The target is a protein containing the anaphase-promoting complex subunit 4 WD40 domain, from Eumetazoa.

Target sequence: MSNQIFHERYTCPSLALHPQQDSFVAQTNGNYIALFSAQRPYKMNKRRRYEGHKVEGFAVGCEFSPDGTVLASGSSTGSVHFYEHHSSRALRTLSAHQEACVGVSLHPVLPAVAATCDWSGEVILWQ

Starting binder sequence: MRFVRMTLTKLAEGVFDLDLTLDDGRVVRRRMRREGNKVVTRFTLATASFDLVELAKNVAKLVLRYGPDVLGDRESVTVEINN

This is the structural model for those sequences.
């Protein structure tokens, strides 16, 4: 087990595997996404925090782009945040929803196409 | 409760019905409309559950994969959901 306990705190997935590297990210309640090695002992990369969004107790989802260069995250405030994976630099923020944006999915092929959802059940497709 | 099947049906240019079939056999239908650079739907289940995020992610993947721009010649498409 990594330094985090995932069994009871995550009723829905708040993890995302990197599509190429042996790494994964986990949404934390500290308003950042943490990066971990996917090889034992699953060490956290303390030099990479993807931050700028709020979580505030919501199960906020995140997902890598298919090429692994961008990490997208929802937020408790309804915005969607995009980060450069390598540097953890914030790239863009979309004002997507009025309620907490809990899910984000990126199109497997088309880089500008995404879907987001909020806690009230609103789903938006961005083209 | 969980949904086990999704069906997207084109009704007209830029207008679709999304059918969500639940594990008890009920079907929840929502109308999707193109609004500029986004297609918007809203749904609320009578008894919202902690599965709402997973439901929304699966709906998003269906709409992304088989959405209005990629449905092609098909009038509808159905996807089974495995949990």

All structures and outcomes here are computed predictions, not experimental measurements.

## Step 1: Arg42 and Glu54

Briefly: what do the binder changes arginine 42 to tyrosine and glutamate 54 to leucine do to predicted binding? They impair it. Both remove a charge, one on the binder's fourth strand and one on its first helix. Neither this variant nor the start docks convincingly, so contacts offer no explanation. The start remains the running best.

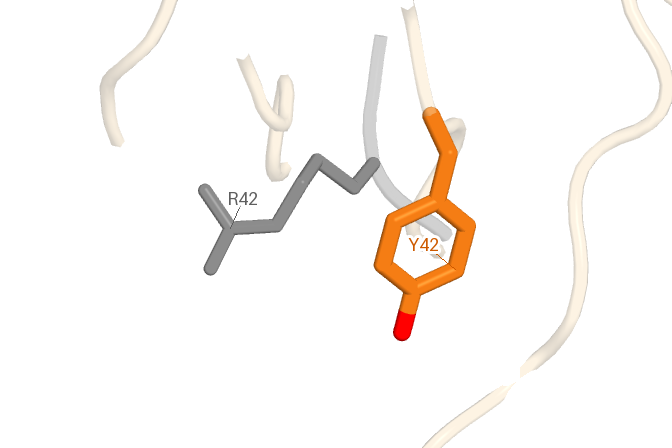
Arginine 42 to tyrosine, with the old binder overlaid on the new pose and the old side chain gray and the new orange; target residues, blue in close-ups, are too distant to appear. The close-ups each come from a single predicted structure, whose polar contacts are dashed; a bond that most other predictions lack is treated as absent in the text.

## Step 2: Arg34 and Lys38

Do arginine 34 to tyrosine and lysine 38 to leucine make a better binder? No, a worse one is predicted. Positive charges on the third and fourth strands give way to more hydrophobic groups, but the placement stays uncertain and the cause unknown. Both changes are dropped.

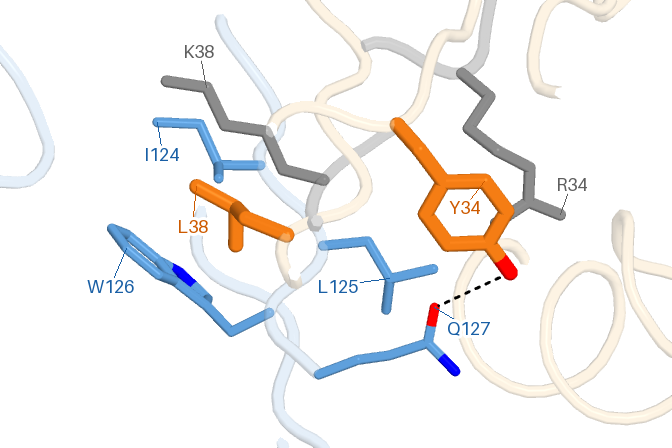
Lysine 38 to leucine and arginine 34 to tyrosine, with target Ile124, Leu125, Trp126 and Gln127.

## Step 3: Val39 and Lys57

What's the verdict on valine 39 to serine and lysine 57 to glutamate? Unfavorable: weaker predicted binding. The fourth strand loses a branched residue well suited to sheets, and a helix charge is reversed. With no reliable docking, neither can be singled out, and neither is kept.

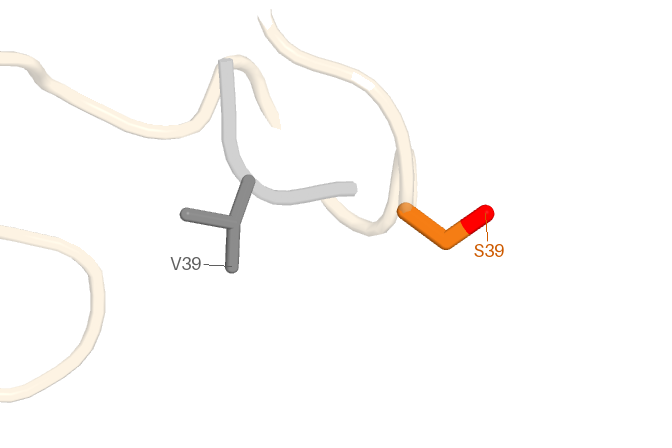
Valine 39 to serine, with the old binder overlaid and no target residue in range.

## Step 4: Lys57 and Leu64

How do lysine 57 to aspartate and leucine 64 to isoleucine affect predicted binding? They weaken it. Both new residues generally suit a helix less well than the old ones, which may matter, though there is no dependable interface to inspect. The start stands.

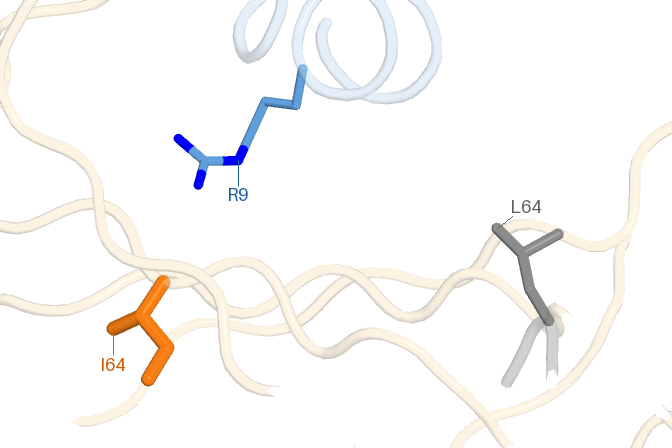
Leucine 64 to isoleucine near target Arg9, with the old binder overlaid.

## Step 5: Asn37 and Lys57

Is the binder better with asparagine 37 to serine, in a loop, and lysine 57 to proline? No, it is predicted to be worse, and its placement remains unresolved. Proline tends to break helices, but all three replacements of Lys57 have come in losing pairs, so losing the lysine may itself be costly. The pair is discarded.

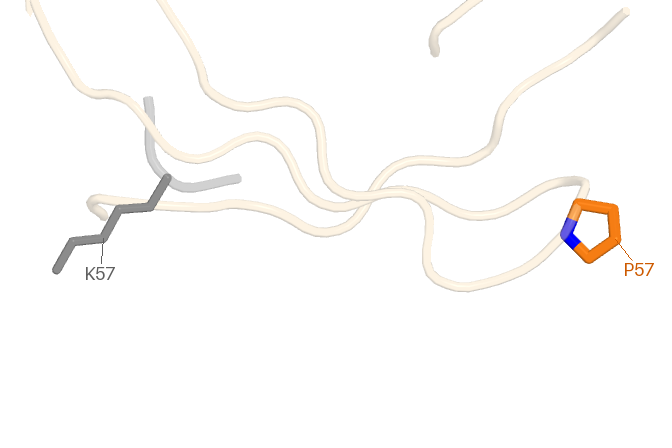
Lysine 57 to proline, with the old binder overlaid and no target residue nearby.

## Step 6: Thr44 and Val63

What's the verdict on threonine 44 to isoleucine and valine 63 to tryptophan? Indifferent: no real change in predicted binding. Extra hydrophobic bulk on the fourth strand and the helix does not settle the binder onto a site. The start is still the running best.

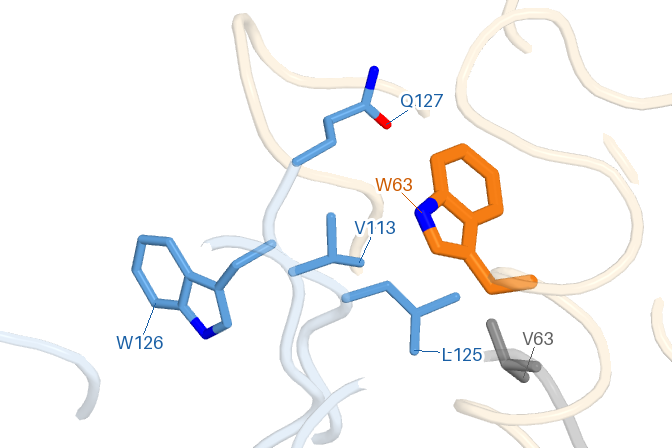
Valine 63 to tryptophan, with target Val113, Leu125, Trp126 and Gln127.

## Step 7: Ala56 and Ala60

Briefly: alanine 56 to glycine, alanine 60 to arginine, and predicted binding? It suffers. Glycine can loosen the helix, while arginine adds a long, charged group one turn along. Without a trustworthy model of the complex, either could be responsible. Both alanines stay.

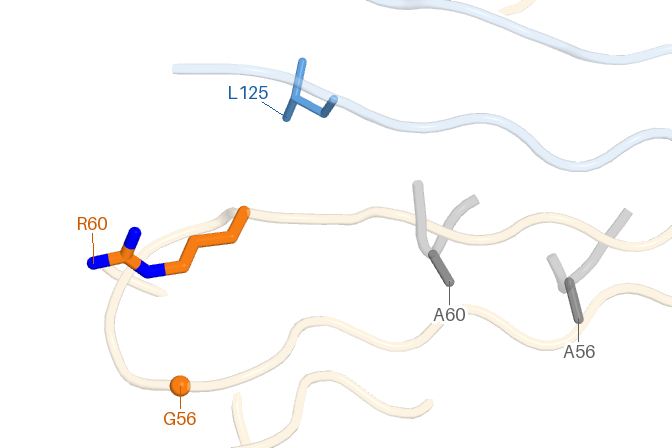
Alanine 60 to arginine and alanine 56 to glycine near target Leu125, with the old binder overlaid.

## Step 8: Arg42 and Phe50

Do arginine 42 to tyrosine and phenylalanine 50 to tryptophan improve the binder? No, the prediction worsens. A new ring on the fourth strand and a larger one in a loop leave the docking undefined, so no contact accounts for the decline. Neither is adopted.

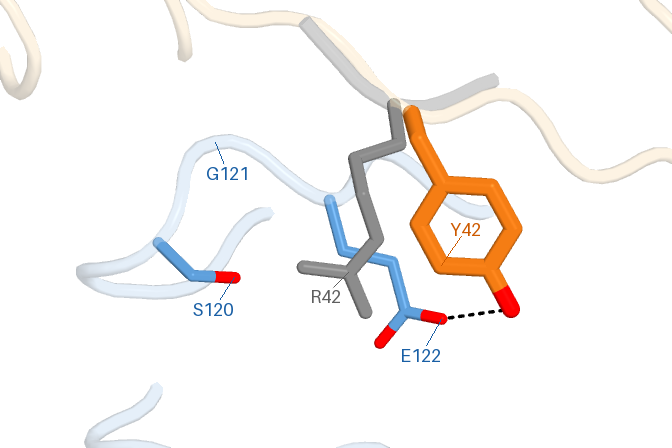
Arginine 42 to tyrosine, with target Ser120, Gly121 and Glu122.

## Step 9: Arg34 and Val59

What's the verdict on arginine 34 to glutamine and valine 59 to asparagine? Unfavorable: binding is expected to weaken. The third strand loses a charge and a hydrophobic helix position turns polar. The binder still finds no clear seat, leaving the reason open, and the start is retained.

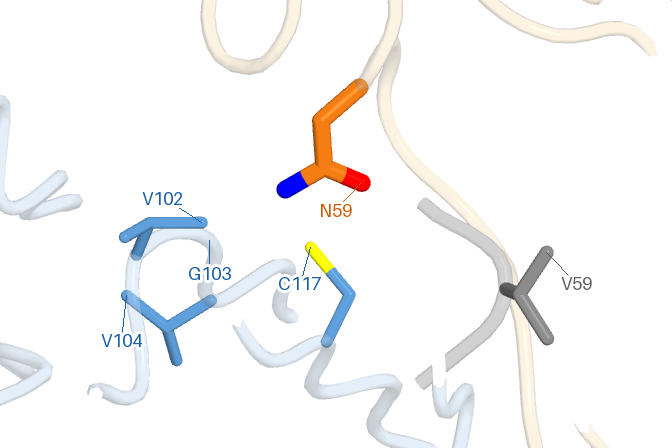
Valine 59 to asparagine, with the old binder overlaid, beside target Val102, Gly103, Val104 and Cys117.

## Step 10: Arg42 and Ala56

What do arginine 42 to tyrosine and alanine 56 to glycine do together to predicted binding? They impair it, again with no credible docking. Each has now appeared only in losing pairs, which suggests that the original residues are useful, although neither change has been tested alone. Both are set aside.

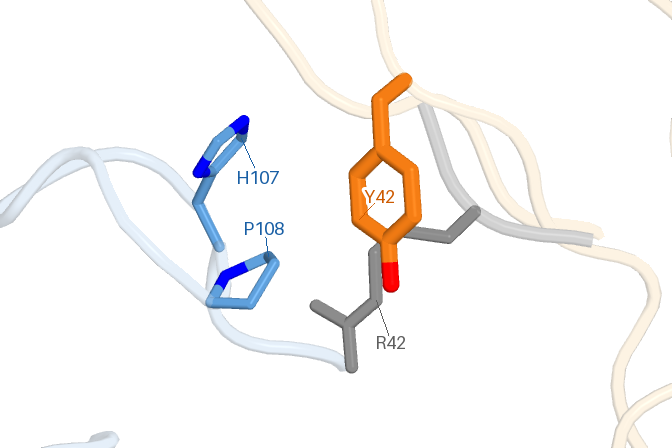
Arginine 42 to tyrosine near target His107 and Pro108, with the old binder overlaid.

## Step 11: Thr41 and Ala60

Do threonine 41 to leucine and alanine 60 to methionine make a better binder? Yes, a far better one is predicted, and a defined interface emerges where there was none.

Leu41, on the binder's fourth strand, rests against target Val123 and pairs with it through a backbone hydrogen bond, as neighboring strands do in a sheet. Met60 reaches from the helix to target Gly103, Val104, Ala115, Thr116, Cys117 and Val123. These mostly small or nonpolar strand residues plausibly suit a long, flexible, uncharged side chain that can cover more surface than alanine. The credit belongs to the pair, which goes forward in the new running best.

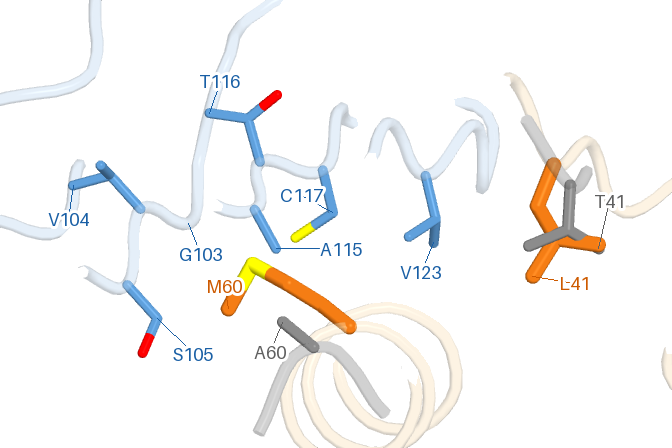
Alanine 60 to methionine and threonine 41 to leucine, with target Gly103, Val104, Ser105, Ala115, Thr116, Cys117 and Val123.

## Step 12: Arg30 and Val53

What's the verdict on arginine 30 to tyrosine and valine 53 to glutamine? Very favorable: much stronger predicted binding.

On the third strand, Arg30 has no lasting contact with the target, whereas Tyr30 hydrogen-bonds to the backbone of target Gly121. On the helix, Val53 only leans against target Trp119, while Gln53 keeps that contact and adds a hydrogen bond to its backbone. Both new side chains offer polar tips at a useful reach, which probably helps secure this region.

Binder Val39 also gains contact with target Leu125, and binder Val59 with target Val123, although binder Phe43 loses its backbone bond to target Gly121. Both changes join Leu41 and Met60 in the running best, with their separate contributions unknown.

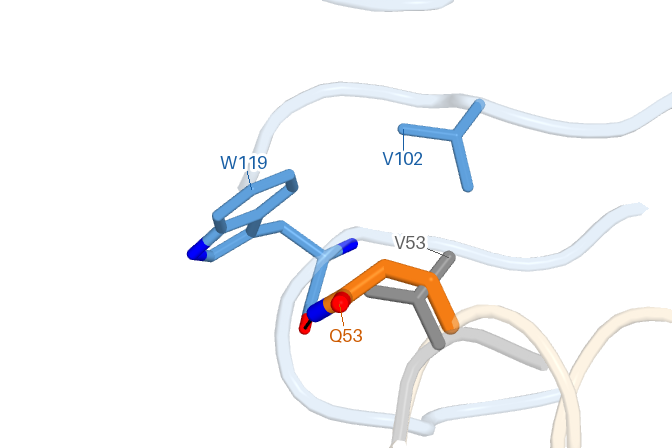
Valine 53 to glutamine, with target Val102 and Trp119.

## Step 13: Asn37 and Lys61

Briefly: asparagine 37 to glutamine, lysine 61 to leucine, and predicted binding? It weakens.

Loop residue 37 keeps its backbone bond to target Gln127, which needs no particular side chain. On the helix, Lys61 only grazes target Ser105, while Leu61 lies against target Pro108, and the binder shifts. Binder Tyr30, Leu41 and Leu52 gain contacts with target Val123, Leu125 and Val102, respectively. However, binder Gln53 loses both its bond and its packing with target Trp119, and binder Ala56 leaves target Gly121. Those losses seem to outweigh the gains, and the running best is unchanged.

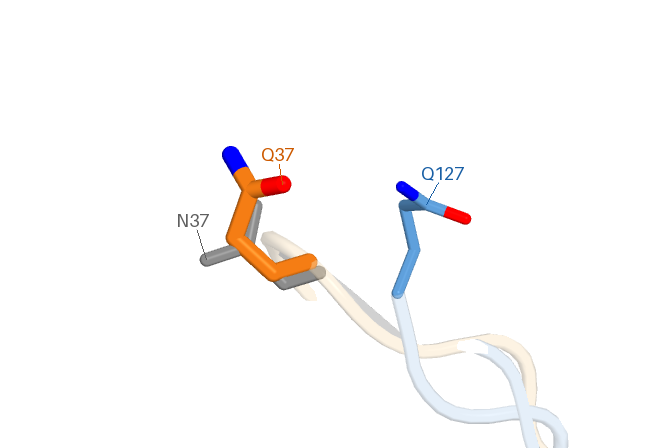
Asparagine 37 to glutamine, with target Gln127.

## Step 14: Arg34 and Val59

Do arginine 34 to serine and valine 59 to methionine make a better binder? No, a far worse one is predicted.

Arg34 just brushes target Gln127 and Val59 sits against target Val123, but neither replacement holds a steady contact. The binder moves, breaking the backbone bond from its Asn37 to target Gln127 and pulling its Lys38 and Val40 off target Ile124 and Glu122. Compact, nonpolar valine may fit position 59 best, since asparagine also fares poorly there. Yet both variants replace Arg34 too, so the blame cannot be divided. The pair is rejected.

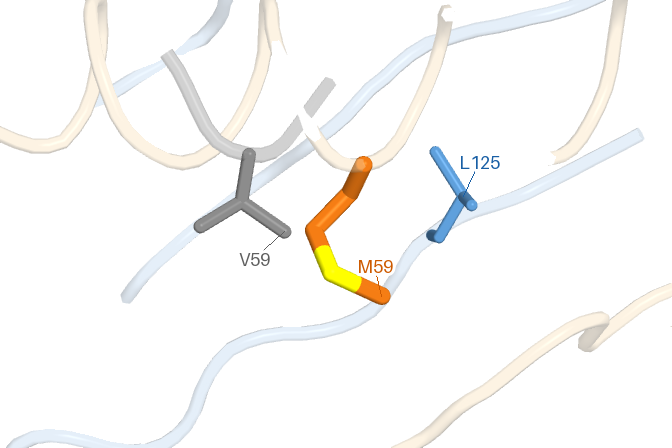
Valine 59 to methionine near target Leu125, with the old binder overlaid.

## Step 15: Tyr30 and Met60

What's the verdict on tyrosine 30 to leucine and methionine 60 to valine? Unfavorable: weaker modelled binding.

Leucine has no hydroxyl, and the bond to target Gly121 disappears. Met60 spans target Gly103 to Ser105 and Ala115 to Cys117, whereas the shorter Val60 meets only target Ala115 and Leu125. As the binder repositions, its Ala56 and Leu64 gain contacts with target Val123 and Leu125, but its Val39 leaves Leu125 and its Gln53 lets go of target Trp119. Lost reach at position 60 and lost hydrogen bonds are both plausible causes. Tyr30 and Met60 stay.

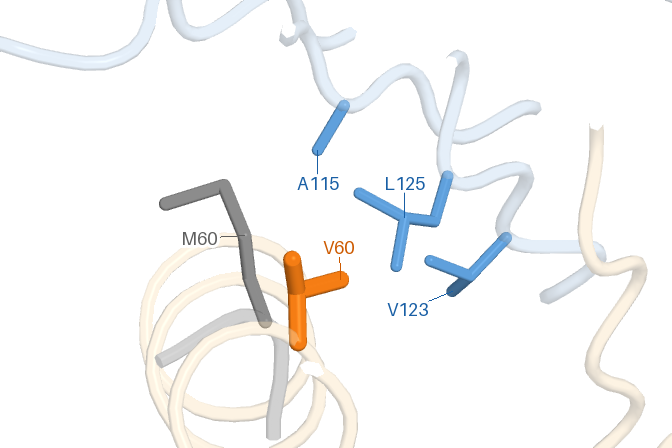
Methionine 60 to valine, with the old binder overlaid, beside target Ala115, Val123 and Leu125.

## Step 16: Val40 and Gln53

How do valine 40 to tryptophan and glutamine 53 to tryptophan affect predicted binding? They impair it severely.

On the fourth strand, Trp40 touches the same target residues as valine, Glu122 and Ile124. Trp53 gives up glutamine's hold on target Trp119 and instead covers target Gly103 to Ser105 and Ala115 to Cys117, the patch that Met60 fills in the running best. Binder Arg42 loses its packing and salt bridge with target Glu122, and binder Lys57 leaves target Val102. The large rings appear to disrupt a well-matched arrangement, and neither is kept.

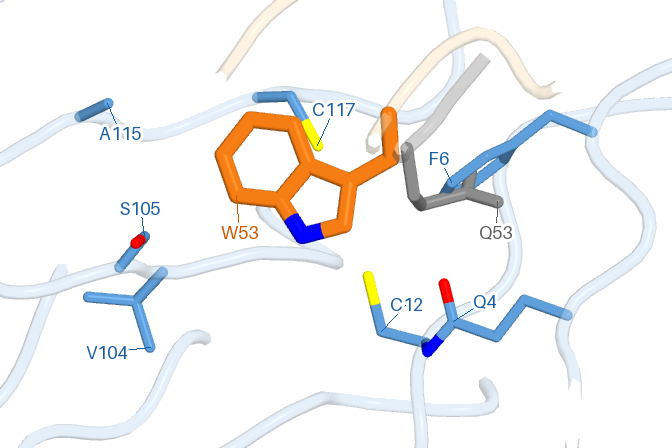
Glutamine 53 to tryptophan, with the old binder overlaid, among target Gln4, Phe6, Cys12, Val104, Ser105, Ala115 and Cys117.

## Step 17: Val40 and Met60

Do valine 40 to leucine and methionine 60 to histidine make a better binder? No, it is predicted to be about the same.

Leu40 keeps valine's contact with target Ile124 but not with Glu122. His60 covers much the same patch as methionine, adds target Val123 and hydrogen-bonds to target Ser105. Meanwhile, binder Gln53 loses its bond to target Trp119. Gains and losses may cancel, and the patch appears to accept a polar ring of sufficient reach. The running best stands.

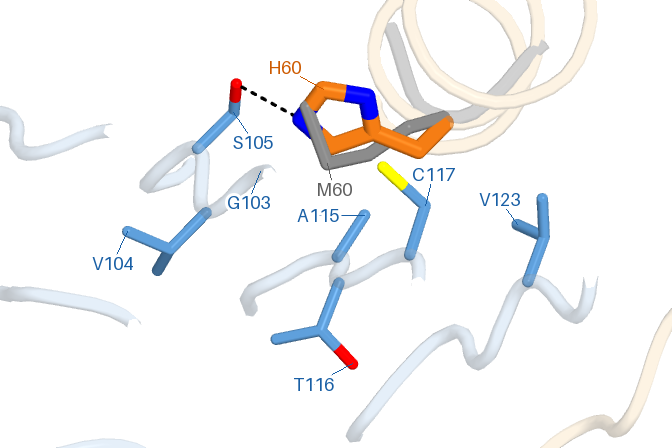
Methionine 60 to histidine, with target Gly103, Val104, Ser105, Ala115, Thr116, Cys117 and Val123.

## What the target wants

The best design overall comes from step 12 and carries Tyr30, Leu41, Gln53 and Met60. It has a confidently modelled interface and is predicted to bind far better than the start.

Its sequence: MRFVRMTLTKLAEGVFDLDLTLDDGRVVRYRMRREGNKVVLRFTLATASFDLQELAKNVMKLVLRYGPDVLGDRESVTVEINN

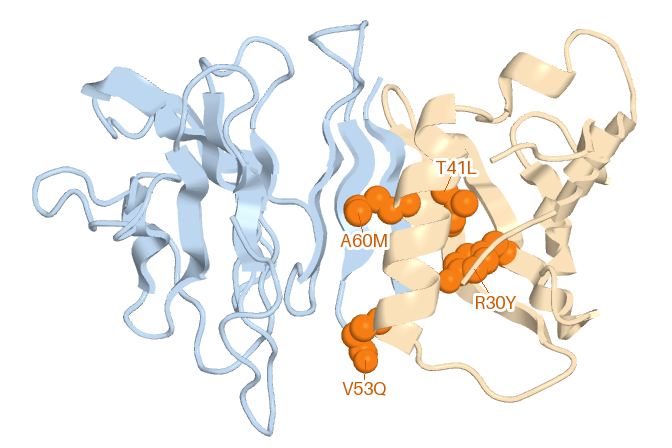
The whole final complex, with the target pale blue, the binder pale orange and the side chains that differ from the start as orange spheres.

The predictions favor a binder strand running along target Glu122 to Gln127. Binder Asn37, Val39 and Leu41 make backbone bonds to target Gln127, Leu125 and Val123. Modest hydrophobic side chains at binder positions 39 to 41 suit this stretch, flanked by Lys38 against target Ile124 and Trp126 and by Arg42 in a salt bridge with target Glu122.

They also favor a helix lying across the target's strands. Binder position 60 appears to need enough reach to cover target Gly103 to Ser105 and Ala115 to Cys117, as methionine and histidine do. Around it on the binder, small Ala56 fits against target Cys117 and Gly121, Lys57 against Val102 and Cys117, compact Val59 against Val123, and Leu64 against Ser105, His107 and Val113 to Ala115. Hydrogen-bonding side chains, binder Tyr30 and Gln53, engage the backbone of target Gly121 and Trp119, with binder Leu52 beside target Ser120.

With the caution that every change comes in a pair, the predictions argue against shortening residue 60, placing tryptophans at 40 and 53, putting glycine or proline in the helix, and replacing binder Arg34, Arg42, Lys57 or Val59. New hydrophobic contacts are not favored when they come at the cost of the strand pairing or the hold on target Trp119.